Mutating an antibody Fv against the dematin headpiece

A tryptophan on a helix of the human dematin headpiece (HP) domain was the site's most distinctive residue, surrounded by the starting antibody's light-chain loops. All structures and binding outcomes here came from computational prediction, and none was measured.

Target: VLEQKIYPYEMLVVTNKGRTKLPPGVDRMRLERHLSAEDFSRVFAMSPEEFGKLALWKRNELKKKASLF

Starting Fv: VH: EVQLVESGGGLVQPGGSLRLSCAASGFTFRGYQMNWVRQAPGKGLEWVGEIDPDSDDPTTHYAESVKGRFTISRDDSKNSLYLQMNSLKTEDTAVYYCARFPYISDGSGSYYYKMDPWGQGTTVTVSS VL: DIVMTQTPLSLSVTPGQPASISCKSSQSLVSEFYGTRLNWVLQKPGQSPQRLIYEASKRDSGVPDRFSGSGSGTDFTLKISRVEAEDVGVYYCMQLYDLSTFGQGTKLEIK

Predicted complex (target, then binder):
Amino acid sequence: VLEQKIYPYEMLVVTNKGRTKLPPGVDRMRLERHLSAEDFSRVFAMSPEEFGKLALWKRNELKKKASLF
Amino acid sequence: EVQLVESGGGLVQPGGSLRLSCAASGFTFRGYQMNWVRQAPGKGLEWVGEIDPDSDDPTTHYAESVKGRFTISRDDSKNSLYLQMNSLKTEDTAVYYCARFPYISDGSGSYYYKMDPWGQGTTVTVSS
Amino acid sequence: DIVMTQTPLSLSVTPGQPASISCKSSQSLVSEFYGTRLNWVLQKPGQSPQRLIYEASKRDSGVPDRFSGSGSGTDFTLKISRVEAEDVGVYYCMQLYDLSTFGQGTKLEIK
Repeated sequence: VLEQKIYPYEMLVVTNKGRTKLPPGVDRMRLERHLSAEDFSRVFAMSPEEFGKLALWKRNELKKKASLF
Repeated sequence: EVQLVESGGGLVQPGGSLRLSCAASGFTFRGYQMNWVRQAPGKGLEWVGEIDPDSDDPTTHYAESVKGRFTISRDDSKNSLYLQMNSLKTEDTAVYYCARFPYISDGSGSYYYKMDPWGQGTTVTVSS
Repeated sequence: DIVMTQTPLSLSVTPGQPASISCKSSQSLVSEFYGTRLNWVLQKPGQSPQRLIYEASKRDSGVPDRFSGSGSGTDFTLKISRVEAEDVGVYYCMQLYDLSTFGQGTKLEIK
């Protein structure tokens, strides 16, 4: 499993005006990998498997809408 | 000057295997999604698959026609893209191109790219 | 899978005259943040493919302004205002929306 160091969604959010201080050990380019399965489903309305099948630009667009990019 | 150079093509029998390489230079290779595209003799272009930019575990996607038989990998330290082709069929006969498709980085300003380079191609012939 | 349909498949043009190529996608290629996910690619005889147009309407660097792309949603057009001998080749539309696919190609010839 690649989902090490899970944090609540609210701790991973990146604001437009400033950087949110991120928890230790997060990958800033893959913040969505630090979500619990429950938070992932709530935030993206799809499974990680479905998300991974999307084109890169679509994954980035969804992450941007969720303030995870 | 951006360059992509494919190699590794050749003649192989059905059921065989072949590994293609693509050497990249002139850009930050690890930051780009890379693709394989092929063209059968006298036919149009067919997308083969893609691999995400720099990541510990890059995501890959494949055309249905090659899924399960072909594997795309990259070595960012060598600026190289690879295509491992197994269980080859005569319909896999084609010129294989590596191509850099647009990568959209969100470094506060998305950037869509200018020139998407394609390699010169390497020929794979699958025949008895 | 997104199907890309080009018309015509073959086009013979007198030098200096305009040419127009249509491309239709089976679903919308519009994105919220990343433009229209449609490119036009030219393969000249004996050469590797090269991009002409990205985001449906933006010319790539070095592409003459006689080439123009238009359209959005599902219907796209590539126009050449005055065809020159160097424009011969096969033109493909290509979607980058999902699992990239190409149209069948339009072969442009000089008559």

Numbering is sequential along each chain, and residues without a heavy-chain or light-chain label belong to the target. At the start, light-chain Ser31, Tyr34, Arg37 and Tyr97 enclosed Trp57. The heavy chain covered Leu56, and heavy-chain Asp52 formed a salt bridge with Arg59. Each mutant was made from, and compared with, the incumbent, the best design so far.

Mutant 1 combined heavy-chain D106H with light-chain S31H, E32H and F33W. Predicted affinity decreased sharply. The three original CDR-L1 residues had lain along Trp57, Glu61, Lys64 and Lys65, and the mutations removed the carboxylate paired with Lys65. No reliable pose emerged, so the new contacts were unknown.

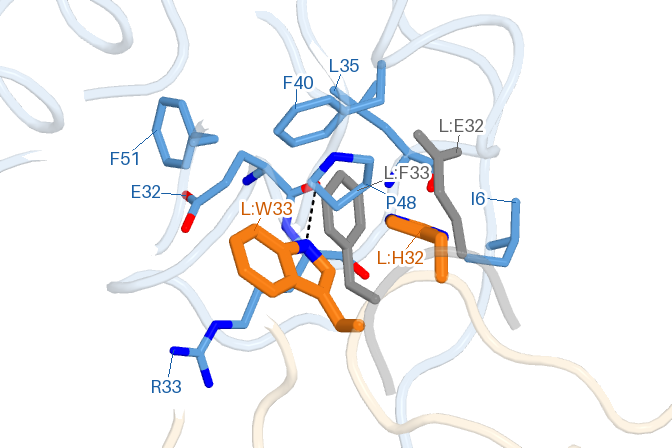
Light-chain E32H and F33W (old side chains gray, new orange) with target Ile6, Glu32, Arg33, Leu35, Phe40, Pro48 and Phe51 (blue), the old binder overlaid on the new pose. In every panel, a dashed line is a polar contact in that particular model; the text goes by what most predictions agree on, which may be fewer bonds.

Mutant 2, heavy-chain G107D, left predicted affinity about level. In CDR-H3, aspartate reached Phe69 where glycine had made no lasting contact, but a carboxylate probably offered little to that nonpolar ring.

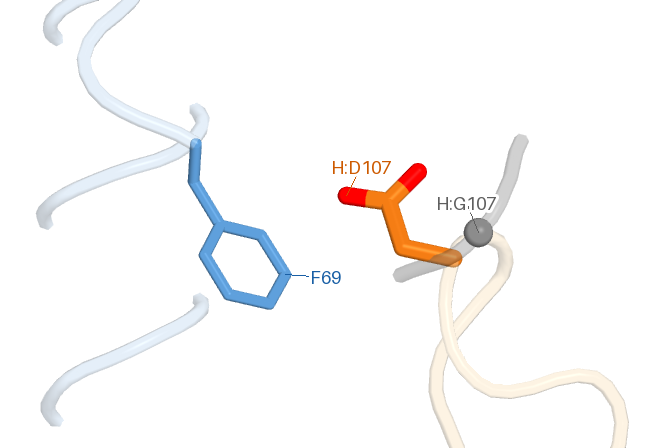
Heavy-chain G107D with target Phe69.

Mutant 3 carried heavy-chain D57E and D106W plus light-chain Y34F and R37M. The predicted effect was neutral. The new tryptophan met Met29 and Phe69, while light-chain Phe34 lost Trp57 and the Lys65 salt bridge broke in a shifted pose. Gains and losses may have cancelled.

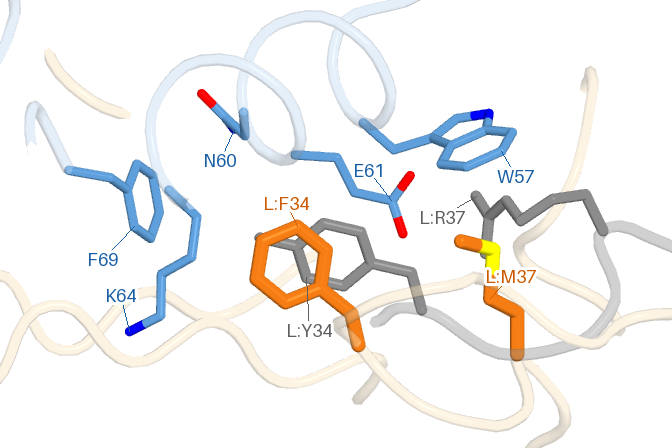
Light-chain Y34F and R37M with target Trp57, Asn60, Glu61, Lys64 and Phe69.

Mutant 4, heavy-chain D56E and I104L with light-chain R37V and Y97V, was expected to be a weaker binder. Two long side chains bordering Trp57 became short valines, which might have left the indole exposed, though the pose was too uncertain to tell.

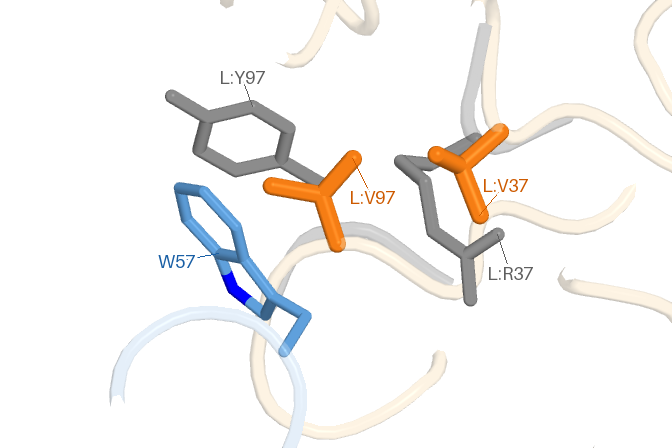
Light-chain Y97V and R37V with target Trp57, the old binder overlaid on the new pose.

Mutant 5, light-chain S31W, made little difference to predicted affinity. Serine had touched only Trp57, whereas tryptophan also reached Lys58, Glu61 and Leu62. The pose moved, however, and light-chain Glu32 and Phe33 lost their backbone hydrogen bonds with Glu61, perhaps offsetting the extra packing.

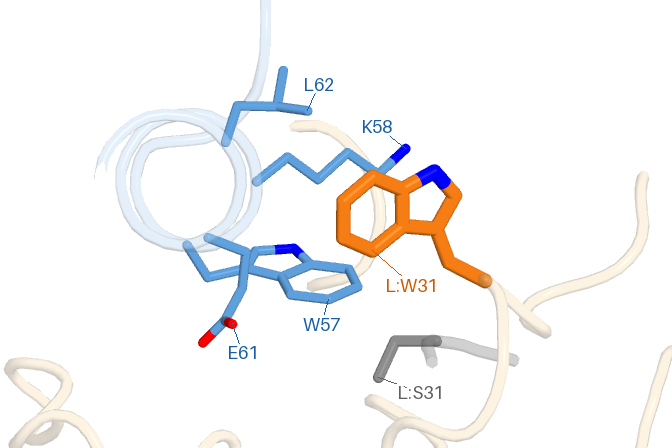
Light-chain S31W with target Trp57, Lys58, Glu61 and Leu62, the old binder overlaid on the new pose.

Mutant 6 introduced heavy-chain Q33E, T59Y, S105G and G107D. The modelled interface improved, and this became the incumbent. Heavy-chain Tyr59 in CDR-H2 settled against Gly52 and Arg59, which threonine had only grazed, and heavy-chain Glu33 in CDR-H1 closed on Leu56. The two CDR-H3 mutations made little contact. This mutant alone could not apportion the credit.

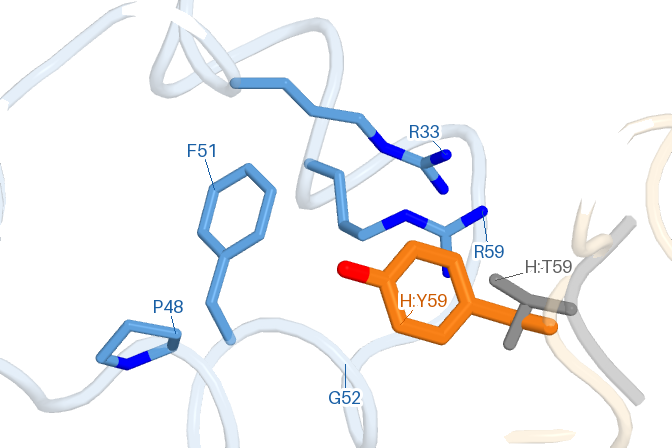
Heavy-chain T59Y with target Arg33, Pro48, Phe51, Gly52 and Arg59.

Mutant 7, the heavy-chain reversion Y59T, was expected to reduce affinity. Packing against Gly52 and Arg59 faded, and heavy-chain Asp54 lost its salt bridge with Arg30. The tyrosine therefore contributed, plausibly by filling the space beside a glycine, which has no side chain.

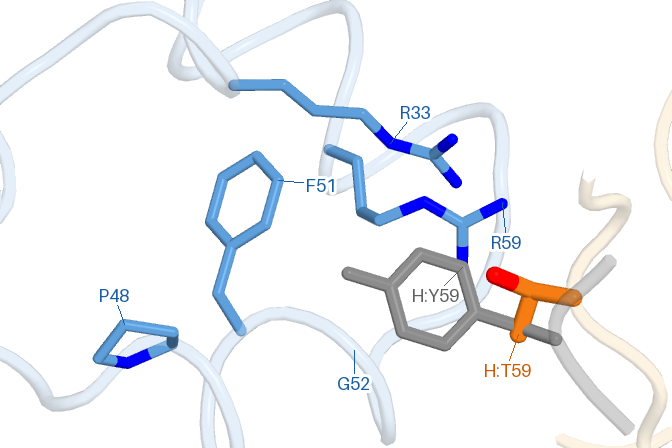
Heavy-chain Y59T with target Arg33, Pro48, Phe51, Gly52 and Arg59.

Mutant 8 joined heavy-chain P53M to light-chain Y34E, R37L and L99I. The predicted effect was strongly negative, and the complex had no dependable pose. Replacing an aromatic neighbour of Trp57 with a charge was one possible cause, though the proline against Leu56 had also gone.

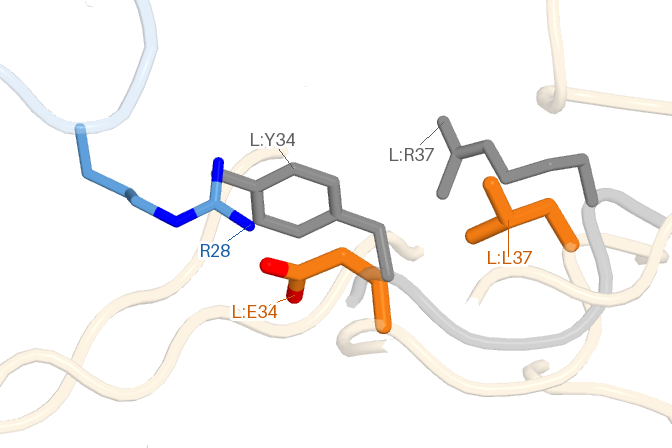
Light-chain Y34E and R37L with target Arg28, the old binder overlaid on the new pose.

With heavy-chain P53G, D57E, Y59T and D106G in mutant 9, predicted affinity decreased. Glutamate preserved the salt bridge with Arg33, and threonine hydrogen-bonded to the Gly52 backbone. However, the proline's contact with Leu56 and the tyrosine's with Arg59 both disappeared.

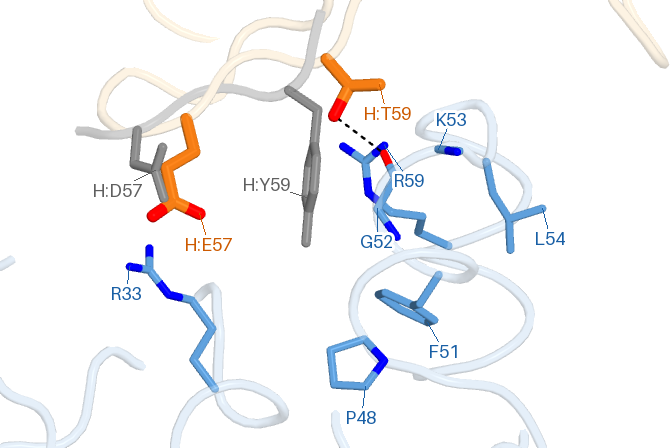
Heavy-chain Y59T and D57E with target Arg33, Gly52, Lys53 and Arg59.

Mutant 10, heavy-chain Y59L, was expected to bind about as well as the incumbent, which kept its tyrosine. Leucine covered the same Gly52 and Arg59, suggesting that this position needed more nonpolar bulk than threonine offered, but no aromatic ring.

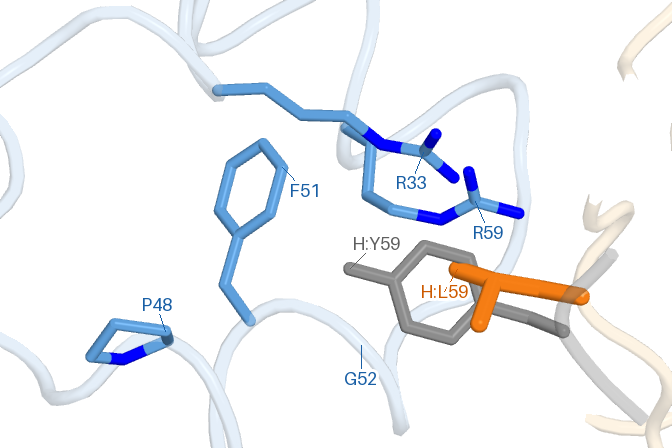
Heavy-chain Y59L with target Arg33, Pro48, Phe51, Gly52 and Arg59.

Mutant 11 carried heavy-chain G31D, P53G, D57G and K114Y. The modelled interface deteriorated. The glycines gave up packing with Leu56 and both a salt bridge and a backbone hydrogen bond with Arg33, and may have loosened CDR-H2. The other two positions made no steady contact before or after.

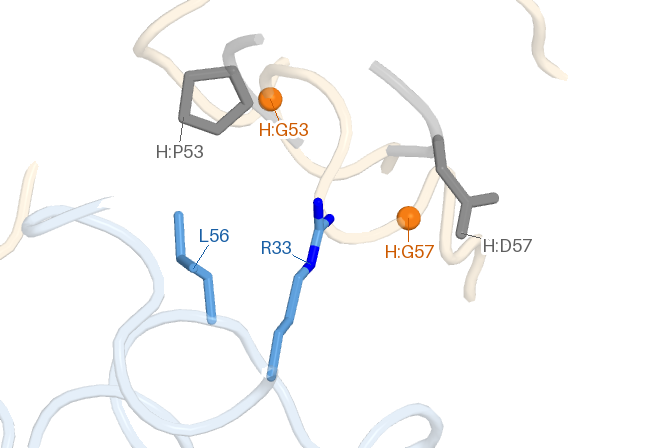
Heavy-chain P53G and D57G with target Arg33 and Leu56.

For mutant 12, heavy-chain E33Q, D57G, Y59T and G105S, the predicted effect was negative. The mutated positions lost their hold on Leu56, Arg33 and Arg59. Serine's contact with Phe69 and new salt bridges elsewhere, to Arg33, Lys58 and Lys64, apparently did not compensate.

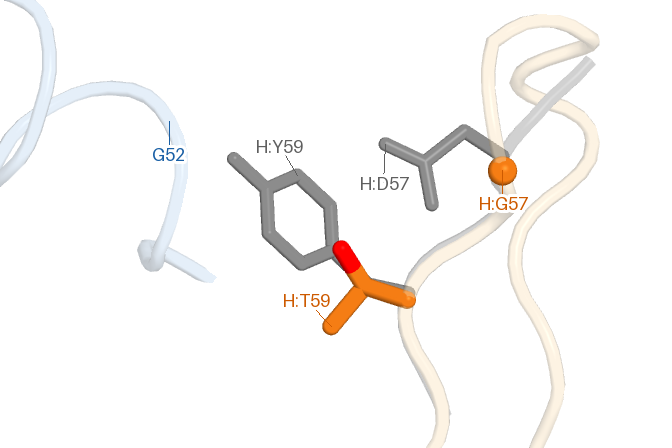
Heavy-chain Y59T and D57G with target Gly52, the old binder overlaid on the new pose.

Mutant 13, heavy-chain I104L, was expected to enhance affinity slightly and became the incumbent. Isoleucine in CDR-H3 had merely brushed Asn60, but leucine rested against Leu56 and Trp57. Branching one carbon farther from the backbone seemed to suit this hydrophobic pair. Light-chain Asp98 also gained a salt bridge with Lys58.

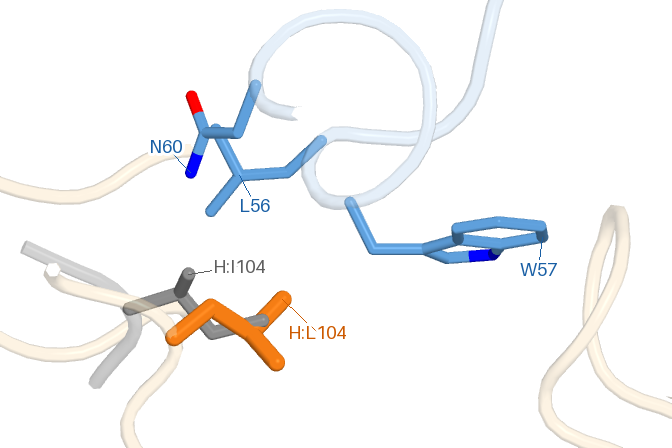
Heavy-chain I104L with target Leu56, Trp57 and Asn60.

Mutant 14, heavy-chain P53F and G105W with light-chain S31H and Y97E, was expected to be a much weaker binder. Three of the replaced residues had bordered Leu56 or Trp57. Without a trustworthy pose, the loss could not be traced to any one mutation.

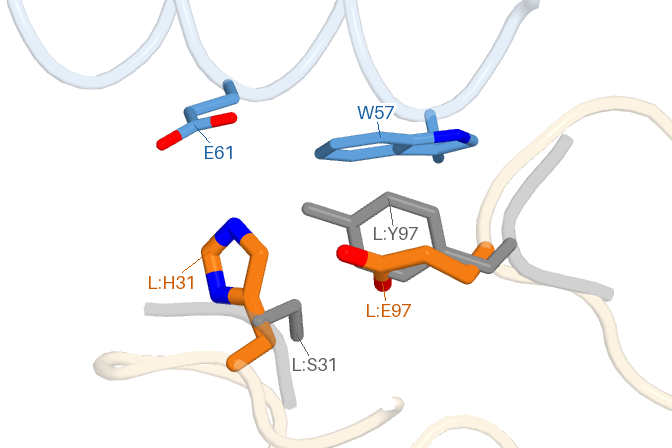
Light-chain Y97E and S31H with target Trp57 and Glu61, the old binder overlaid on the new pose.

Mutant 15 carried heavy-chain D106W alone. Predicted affinity increased slightly, and the mutation was kept. Aspartate had made no stable contact, while tryptophan lay against Arg28 and Phe69. A broad indole can pair with both arginine and aromatic side chains, which probably explained the gain.

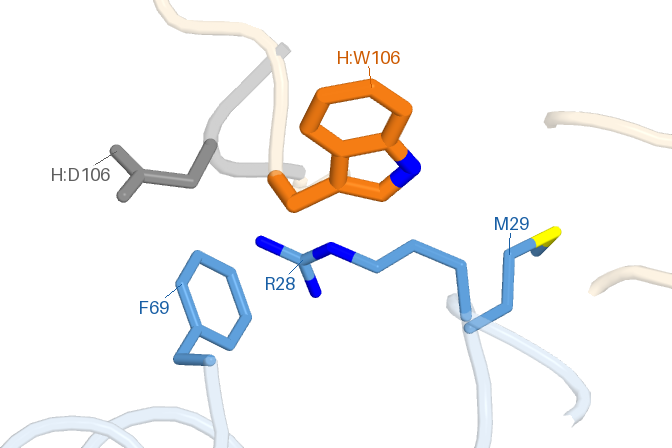
Heavy-chain D106W with target Arg28, Met29 and Phe69, the old binder overlaid on the new pose.

In mutant 16, light-chain S31H, the modelled interface deteriorated severely. Serine had sat against Trp57, and with histidine the antibody could not be placed reliably. The same mutation may have accounted for much of the loss in mutants 1 and 14.

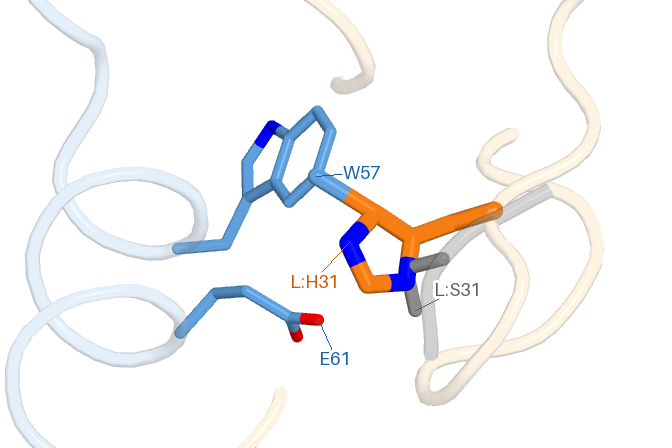
Light-chain S31H with target Trp57 and Glu61.

Mutant 17, heavy-chain D54E, was expected to reduce affinity. In the incumbent, this CDR-H2 aspartate held Arg30 through packing, a salt bridge and a backbone hydrogen bond. Glutamate kept the charge but none of those contacts, suggesting that side-chain length mattered.

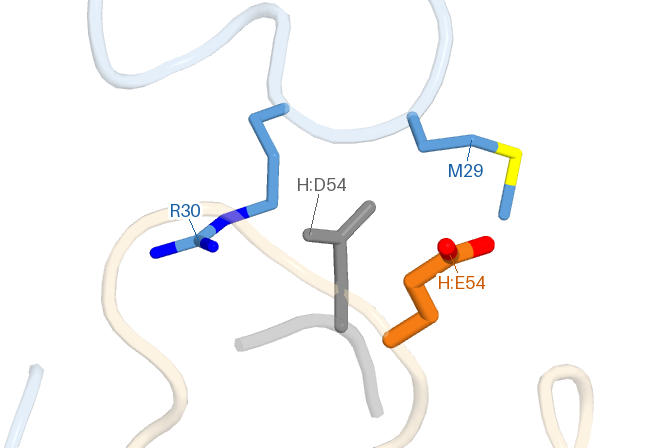
Heavy-chain D54E with target Met29 and Arg30.

Mutant 18, light-chain S31V, had a strongly negative predicted effect. Replacing the serine beside Trp57 again left no credible pose. Size alone did not explain this, since tryptophan had been tolerated in the starting design, albeit with a shifted pose.

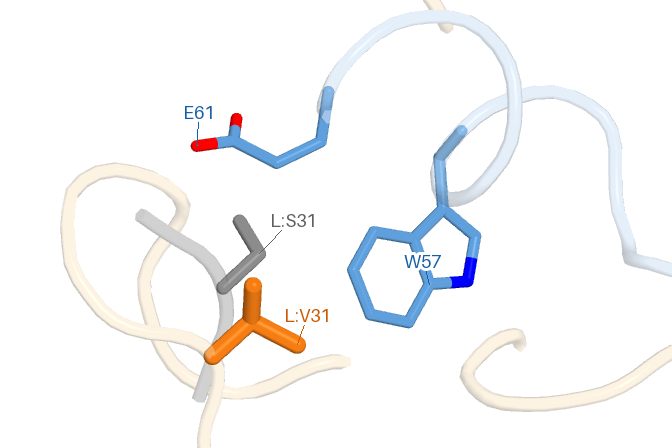
Light-chain S31V with target Trp57 and Glu61.

With heavy-chain L104V in mutant 19, predicted affinity decreased. Valine retained the contacts with Leu56, Trp57 and Asn60, so these did not explain the result. Farther away, heavy-chain Trp106 lost Arg28 and light-chain Phe33 lost Lys65.

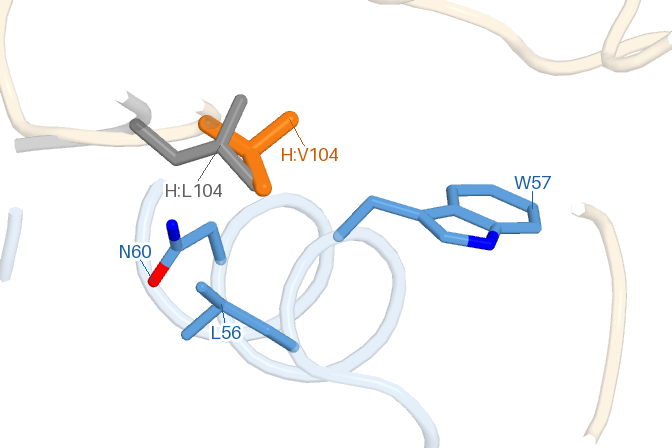
Heavy-chain L104V with target Leu56, Trp57 and Asn60.

The best design overall was mutant 15, carrying heavy-chain Q33E, T59Y, I104L, S105G, D106W and G107D with an unchanged light chain. It was expected to be a much stronger binder than the start, although its modelled interface was only moderately confident.

Final Fv: VH: EVQLVESGGGLVQPGGSLRLSCAASGFTFRGYEMNWVRQAPGKGLEWVGEIDPDSDDPYTHYAESVKGRFTISRDDSKNSLYLQMNSLKTEDTAVYYCARFPYLGWDSGSYYYKMDPWGQGTTVTVSS VL: DIVMTQTPLSLSVTPGQPASISCKSSQSLVSEFYGTRLNWVLQKPGQSPQRLIYEASKRDSGVPDRFSGSGSGTDFTLKISRVEAEDVGVYYCMQLYDLSTFGQGTKLEIK

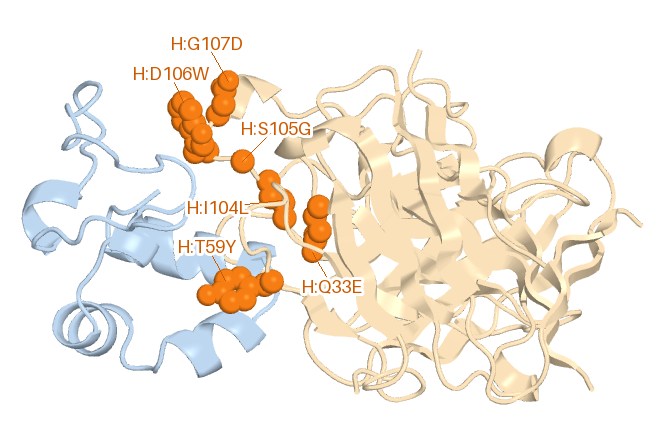
The whole final complex, with the target pale blue, the antibody pale orange and side chains that differ from the start as orange spheres.

Against this target, the predictions favored enclosing Leu56 and Trp57. Light-chain Ser31, Tyr34, Arg37 and Tyr97 surrounded the indole, heavy-chain Glu33 and Pro53 covered Leu56, and leucine at heavy-chain 104 spanned both, faring better than isoleucine or valine. Around that core, they favored tyrosine or leucine at heavy-chain 59 against Gly52 and Arg59 and, modestly, tryptophan at heavy-chain 106 against Arg28 and Phe69. Heavy-chain CDR-H2 aspartates met the basic Arg30, Arg33 and Arg59, with aspartate preferred to glutamate at heavy-chain 54.

The predictions most clearly disfavored histidine or valine at light-chain 31, and also disfavored threonine at heavy-chain 59. Replacing heavy-chain Pro53, putting glycine at heavy-chain 57, or removing the aromatic ring at light-chain 34 or 97 always accompanied lower predicted affinity, though each was tried only alongside other mutations.